Designing a nanobody against a FIMAH domain-containing protein

The target is a FIMAH domain-containing protein from Paenibacillus.

Target sequence: MNDGSANPVSKTFRFQVTTDPGSIQNLMARYTAAGDLGGPLVPQLTNALKQAQHQRDNGKSDQAVKHLRDFVKHLNNDALGGHVKDSVKAALNADAEFLIRAWRAGAE

Starting nanobody sequence: QVQLQESGGGLVQAGGSLRLSCAASGNIFSIYVVGWYRQAPGKEREFVAGIDSIGTMYADSVKGRFTISRDNAKNTVYLQMNSLKPEDTAVYYCAAVSIQFLDRYWGQGTQVTVSS

Modelled complex:
Amino acid sequence: MNDGSANPVSKTFRFQVTTDPGSIQNLMARYTAAGDLGGPLVPQLTNALKQAQHQRDNGKSDQAVKHLRDFVKHLNNDALGGHVKDSVKAALNADAEFLIRAWRAGAE
Amino acid sequence: QVQLQESGGGLVQAGGSLRLSCAASGNIFSIYVVGWYRQAPGKEREFVAGIDSIGTMYADSVKGRFTISRDNAKNTVYLQMNSLKPEDTAVYYCAAVSIQFLDRYWGQGTQVTVSS
Repeated sequence: MNDGSANPVSKTFRFQVTTDPGSIQNLMARYTAAGDLGGPLVPQLTNALKQAQHQRDNGKSDQAVKHLRDFVKHLNNDALGGHVKDSVKAALNADAEFLIRAWRAGAE
Repeated sequence: QVQLQESGGGLVQAGGSLRLSCAASGNIFSIYVVGWYRQAPGKEREFVAGIDSIGTMYADSVKGRFTISRDNAKNTVYLQMNSLKPEDTAVYYCAAVSIQFLDRYWGQGTQVTVSS
């Protein structure tokens, strides 16, 4: 019935307080569908998120943060910059950096 | 893995309307972003509209004229195209992007021709 969603995703929440690797992956799927993210960047970013979640689930938060930093490194690799729209790169950087701070601080 | 079949293309006068359908093999809406794309002669394939479990997306060039929707029971996605312009002439493709791997699966395409 409400297939088109009455609430835009960005309107009903605060990006900086609800981010996790799964929510970033969902956003990446939308960006990929729109053509704003693609190429060899996709498997690098996806793998980094999966590894971060895996380490977090095993109680290894330092290793999980290291994988999130790998995510940021891949995302900002100038050689791959043609595979991501600038606005998408900025949004993904913000989400990743927020998650890094949250997982280092334990301040959920 | 998912198979997609488009239908509903054809010839229409400028200002007219057309509805495209994309039937999917099996239940796709919880694990894919489904979208419509188009490729005009001599141009690259471009995103038109997309739908997933939380909402819809539109390219700026079609906002207000095109509406994407879905019928979960039929595993079908629709593109209602109103106020058609000759610039909308293209082969329209349905595609599904898997959320888990971000890989993309294409349909065969359906021709839409808008005459002036």

All structures and binding outcomes described here are predictions, with no experimental measurements behind them.

The first mutant carries S98->A in the binder's CDR3 loop (numbering is sequential along each chain). This replacement renders the binder more potent in its predicted binding. S98 only grazes target A29, and alanine makes no lasting contact, but its neighbors gain some: binder V97 rests against target A29, while binder F101 and the backbone of Q100 engage target K50. The benefit may therefore come from how the loop settles. S98->A enters the parent sequence, the best design so far, on which each new mutant is built.

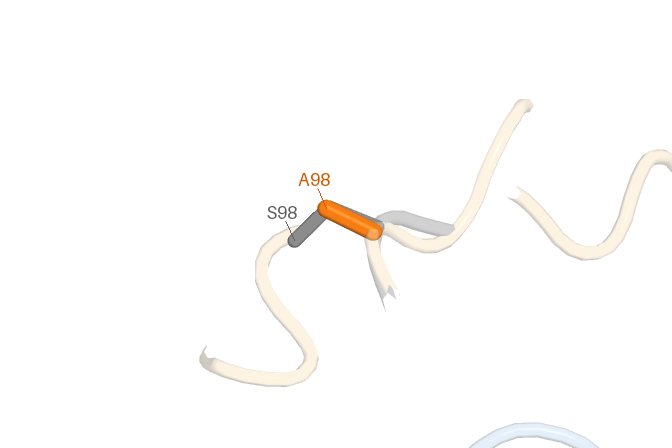
S98->A is shown with the old side chain gray and the new one orange; target residues, blue in close-ups, are too distant to appear here. Throughout, dashed lines are the polar contacts of just the one model drawn; only those that persist from model to model count as bonds in the text.

With M57->Q/L102->F, the modelled complex seems far more loosely bound. In the parent sequence, M57 of CDR2 lies against target R30, and L102 of CDR3 nestles among target Q25, M28, A29 and V42. The mutant cannot be placed reliably on the target. Added polarity at 57 or added bulk at 102 could be responsible, and this pair alone cannot distinguish them. Both are discarded.

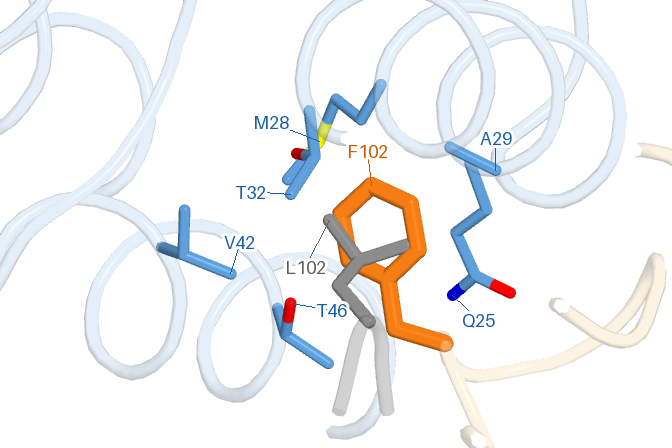
Binder L102->F is shown with target Q25, M28, A29, T32, V42 and T46.

R104->M, in CDR3, is a large loss for predicted binding. The binder's arginine leans on target T32 and forms a hydrogen bond to its backbone. Methionine is also long and flexible, but its side chain cannot donate that bond, which may be why no dependable binding arrangement emerges. R104 stays.

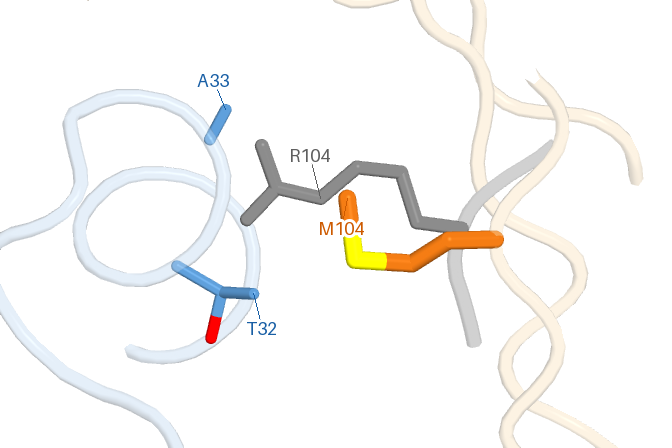
Binder R104->M is overlaid on the parent complex beside target T32 and A33.

For L102->M, the call is that predicted binding is sharply down. Leucine fits against a mostly nonpolar patch made by target Q25, M28, A29 and V42, whereas the mutant finds no well-defined position. Since methionine is hydrophobic too, the patch seems to need the compact, branched shape of leucine as well. The parent sequence keeps L102.

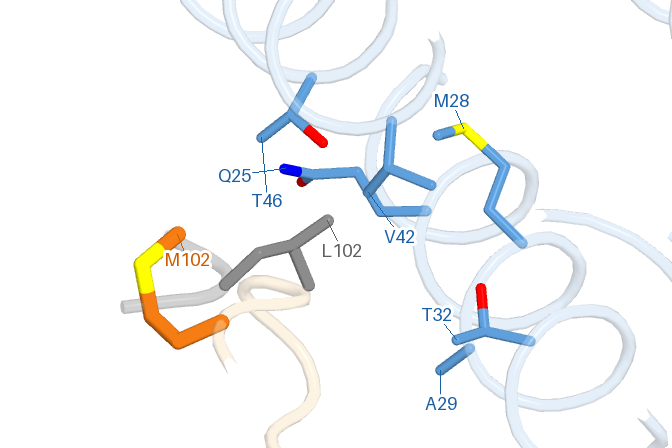
Binder L102->M appears among target Q25, M28, A29, T32, V42 and T46.

M57->S is predicted to render the binder less potent at binding the target. Methionine reaches from CDR2 to target R30, while the short, polar serine holds no consistent contact. Although arginine is charged, its hydrocarbon stem and flat tip offer a packing surface, and serine is probably too small to use it. The replacement is dropped.

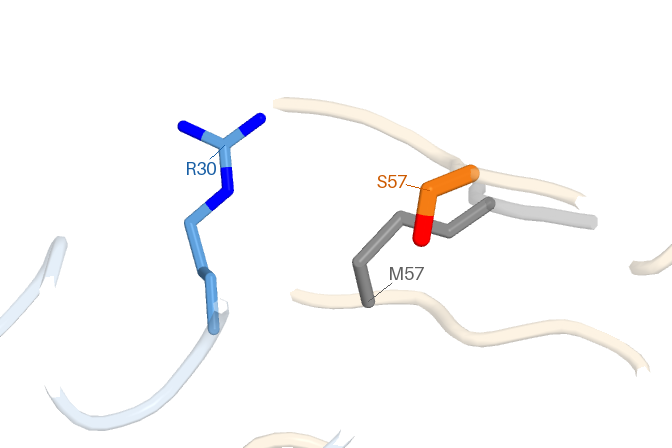
Binder M57->S is shown with target R30.

With V33->L, in CDR1, the computed complex seems much more loosely bound. Binder V33 sits against A29, R30 and A33 on a target helix, and the leucine mutant has no convincing fit. The small target alanines allow a close approach, so even one extra carbon may hold the two surfaces apart. Valine is retained.

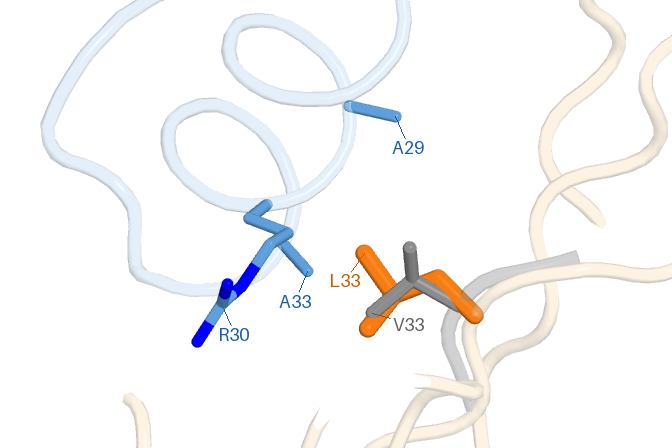
Binder V33->L is overlaid on the parent complex facing target A29, R30 and A33.

L102->F on its own is a heavy loss for predicted binding and is rejected. Leucine's contacts with target Q25, M28, A29 and V42 give way to an uncertain placement of the whole binder, plausibly because a rigid ring does not fit there. This replacement is enough to account for the earlier result with M57->Q/L102->F, although the effect of the glutamine remains unknown.

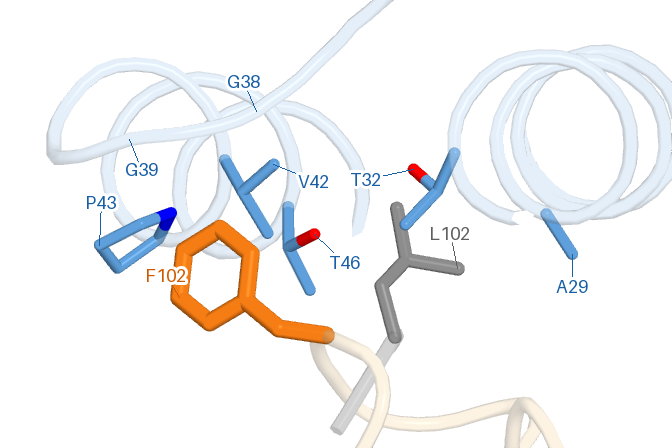
Binder L102->F is overlaid on the parent complex near target A29, T32, V42, P43 and T46.

The call for V33->G is that expected binding is far down. Glycine removes the side chain that meets target A29, R30 and A33, and may also make CDR1 more flexible. No clear bound arrangement remains. Together with the leucine mutant, this suggests a space matched closely to valine, which stays in place.

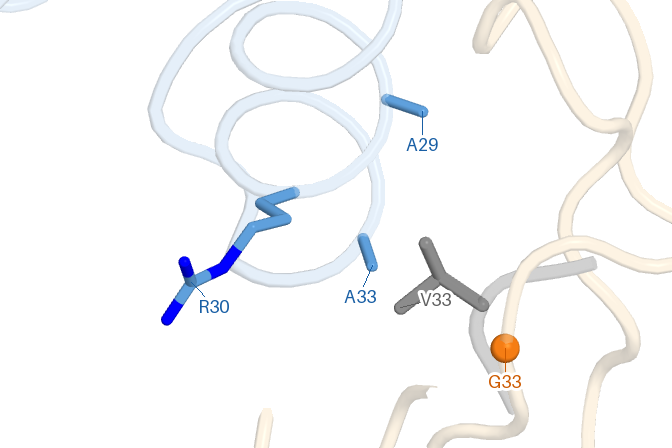
Binder V33->G is superimposed on the parent complex with target A29, R30 and A33.

Q100->E, in CDR3, renders the binder far less potent in the prediction. Binder Q100 uses its backbone to form hydrogen bonds with target Q25 and K50. Glutamate could in principle keep these and attract the lysine, yet the mutant cannot be positioned with confidence. The contacts do not explain this result, and Q100 is kept.

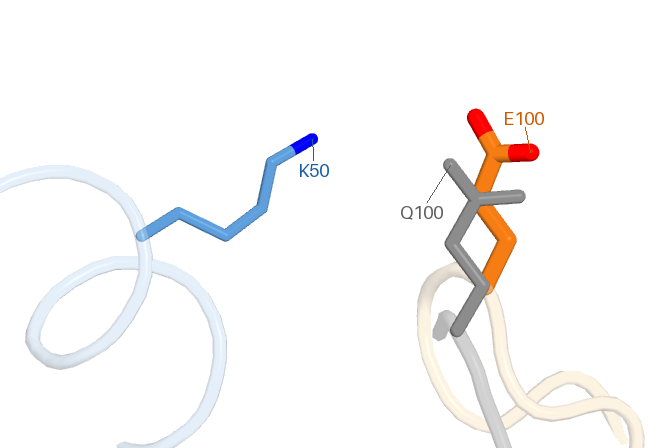
Binder Q100->E is shown with target K50.

With D52->F/I99->L, the modelled complex appears much more weakly held. Binder D52, in CDR2, forms a salt bridge with target R30. Binder I99, in CDR3, lies over target N26 and A29 and makes a backbone hydrogen bond to target Q25. The mutant has no reliable orientation. Losing the charge pair is a likely cause, but the altered branching at 99 may also matter, and neither replacement is carried forward.

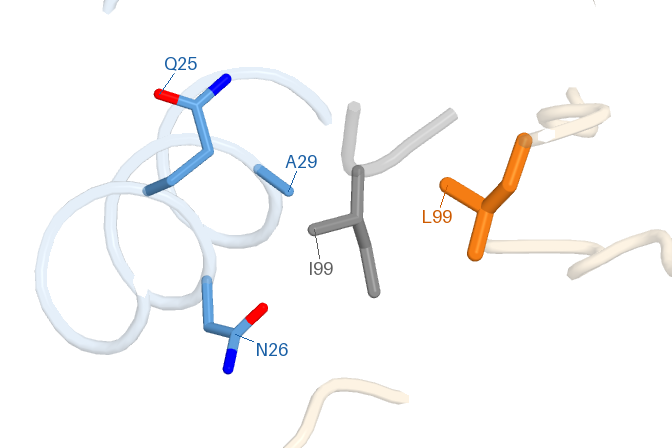
Binder I99->L is overlaid on the parent complex beside target Q25, N26 and A29.

R104->S is a large loss for computed binding. Serine can form hydrogen bonds, but it is probably too short to reach the backbone of target T32 as arginine does, and the binder's position becomes uncertain. Read alongside the methionine mutant, this suggests that the site needs both length and a hydrogen bond donor. Arginine remains.

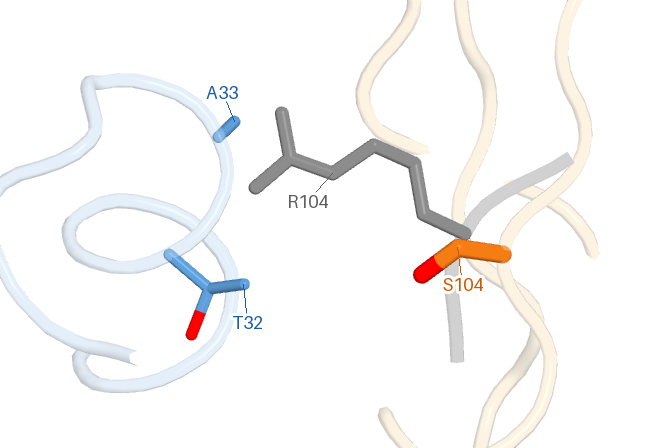
Binder R104->S is superimposed on the parent complex with target T32 and A33.

For M57->F, the call is that predicted binding is up. Phenylalanine lies against target R30 just as methionine does, so the gain may reflect the quality of that contact. An aromatic face suits the flat, positively charged end of arginine and has less flexibility to lose on binding. This reading also fits the decline with serine. M57->F joins S98->A in the parent sequence.

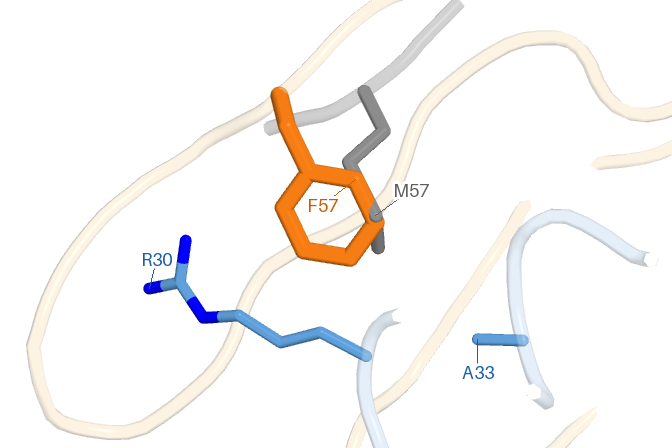
Binder M57->F is shown with target R30 and A33.

Q100->S is predicted to leave the binder about as potent as before. Serine keeps the backbone hydrogen bond to target Q25 and adds one to target K50, which the current parent sequence lacks. Binder I99 and L102 also gain packing against target Q25 and T32, respectively. These additions bring no clear benefit, so Q100 stays, although its side chain appears dispensable.

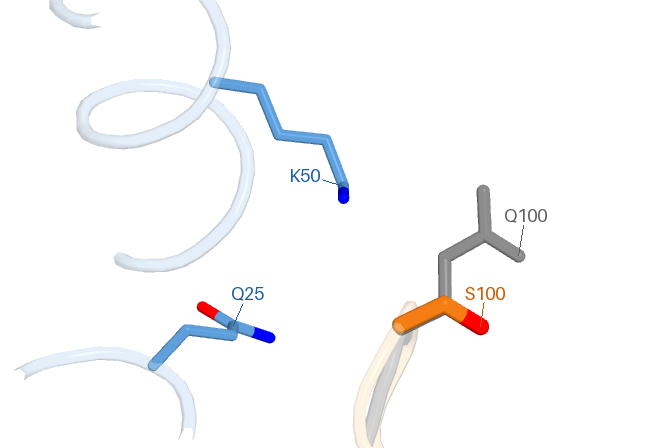
Binder Q100->S is shown with target Q25 and K50.

With I54->Q, in CDR2, the predicted complex seems far more loosely bound. Binder I54 only brushes target R30 in the parent sequence, yet the mutant finds no settled fit. So light a contact does not explain so large an effect, though the branched, nonpolar side chain may help to organize the loop. I54 is retained.

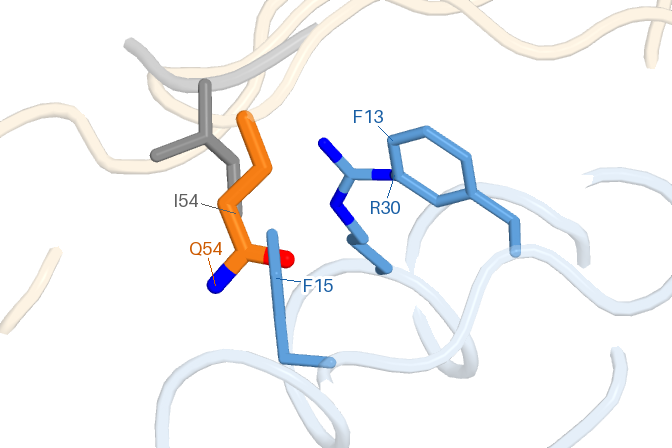
Binder I54->Q is overlaid on the parent complex near target F13, F15 and R30.

F57->W/F101->G is a severe loss for expected binding. In the parent sequence, F57 of CDR2 covers target R30 and F101 of CDR3 rests on target K50, while the mutant yields no trustworthy complex. Tryptophan may be too bulky, or glycine may loosen CDR3. The two effects cannot be separated, and both replacements are set aside.

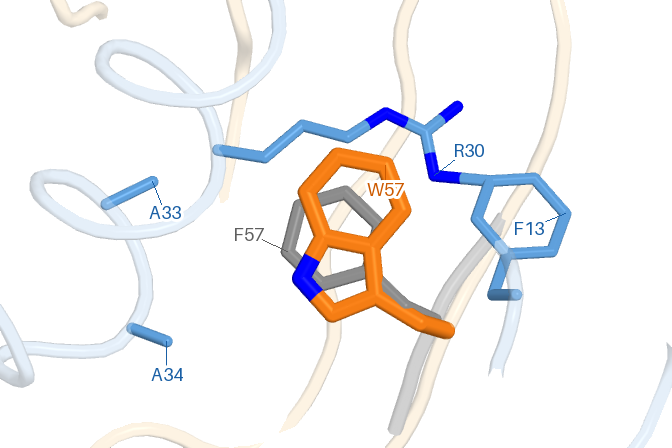
Binder F57->W is overlaid on the parent complex with target F13, R30, A33 and A34.

The call for G55->P, in CDR2, is that modelled binding is down. Proline presses against target R30, which glycine scarcely reaches, and binder F57 gains a contact with target A34. The added contacts do not account for the decline, which might instead reflect backbone strain from the proline ring. The parent sequence is unchanged.

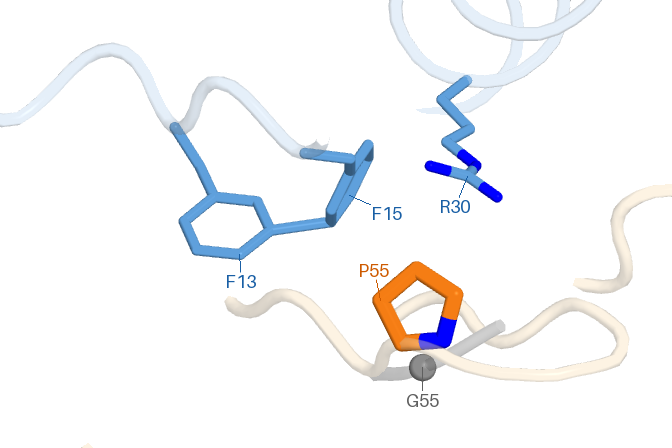
Binder G55->P is shown with target F13, F15 and R30.

G55->A/F101->D renders the binder more potent in its predicted binding. In CDR2, A55 skims target R30 much as glycine does. In CDR3, D101 gives up the packing of phenylalanine on target K50 and lightly touches target Q25, V42 and T46, while binder L102 gains contact with target T32. Alanine may steady its loop, or aspartate may let L102 seat better, but neither can be credited alone. Both are carried forward.

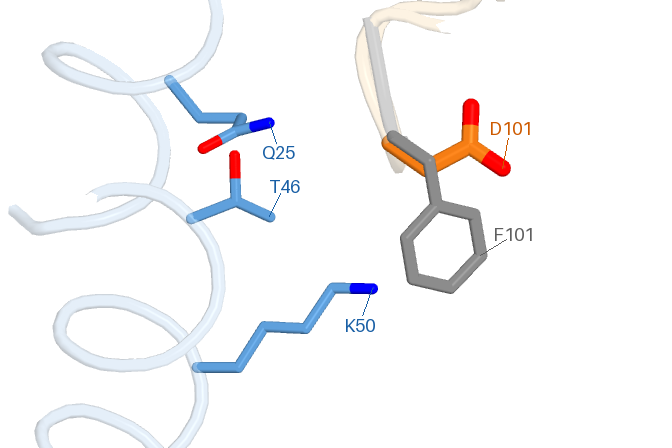
Binder F101->D is shown with target Q25, T46 and K50.

The best design overall is thus G55->A/M57->F/S98->A/F101->D. It is predicted to bind far better than the starting nanobody, with moderate confidence in the modelled interface.

Final sequence: QVQLQESGGGLVQAGGSLRLSCAASGNIFSIYVVGWYRQAPGKEREFVAGIDSIATFYADSVKGRFTISRDNAKNTVYLQMNSLKPEDTAVYYCAAVAIQDLDRYWGQGTQVTVSS

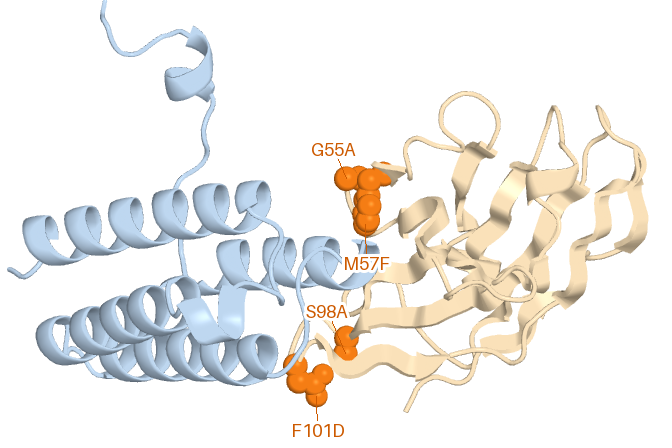
The whole final complex is shown with the target pale blue, the binder pale orange and the side chains that differ from the start as orange spheres.

The predictions favor a binder that fits closely over the helical surface from target Q25 to A34. Binder V33 and V97 cover target A29 and A33. From the framework, Y37 forms a hydrogen bond to the backbone of target A33, and F47 meets target A33 and A34. At binder position 33, valine is preferred to both a larger and a smaller residue. Around target R30, the favored binder offers an acidic D52 for the salt bridge, a nonpolar I54 and an aromatic F57.

In CDR3, the predictions favor leucine at 102 against target M28, A29, T32 and V42, arginine at 104 to reach the backbone of target T32, and a loop shape that presents the backbone of I99 and Q100 to target Q25. They also favor alanine at binder position 98 and the pairing of A55 with D101, despite little direct contact. On the binder, they argue against methionine or phenylalanine at 102, methionine or serine at 104, glutamine at 54, proline at 55, serine at 57 and glutamate at 100.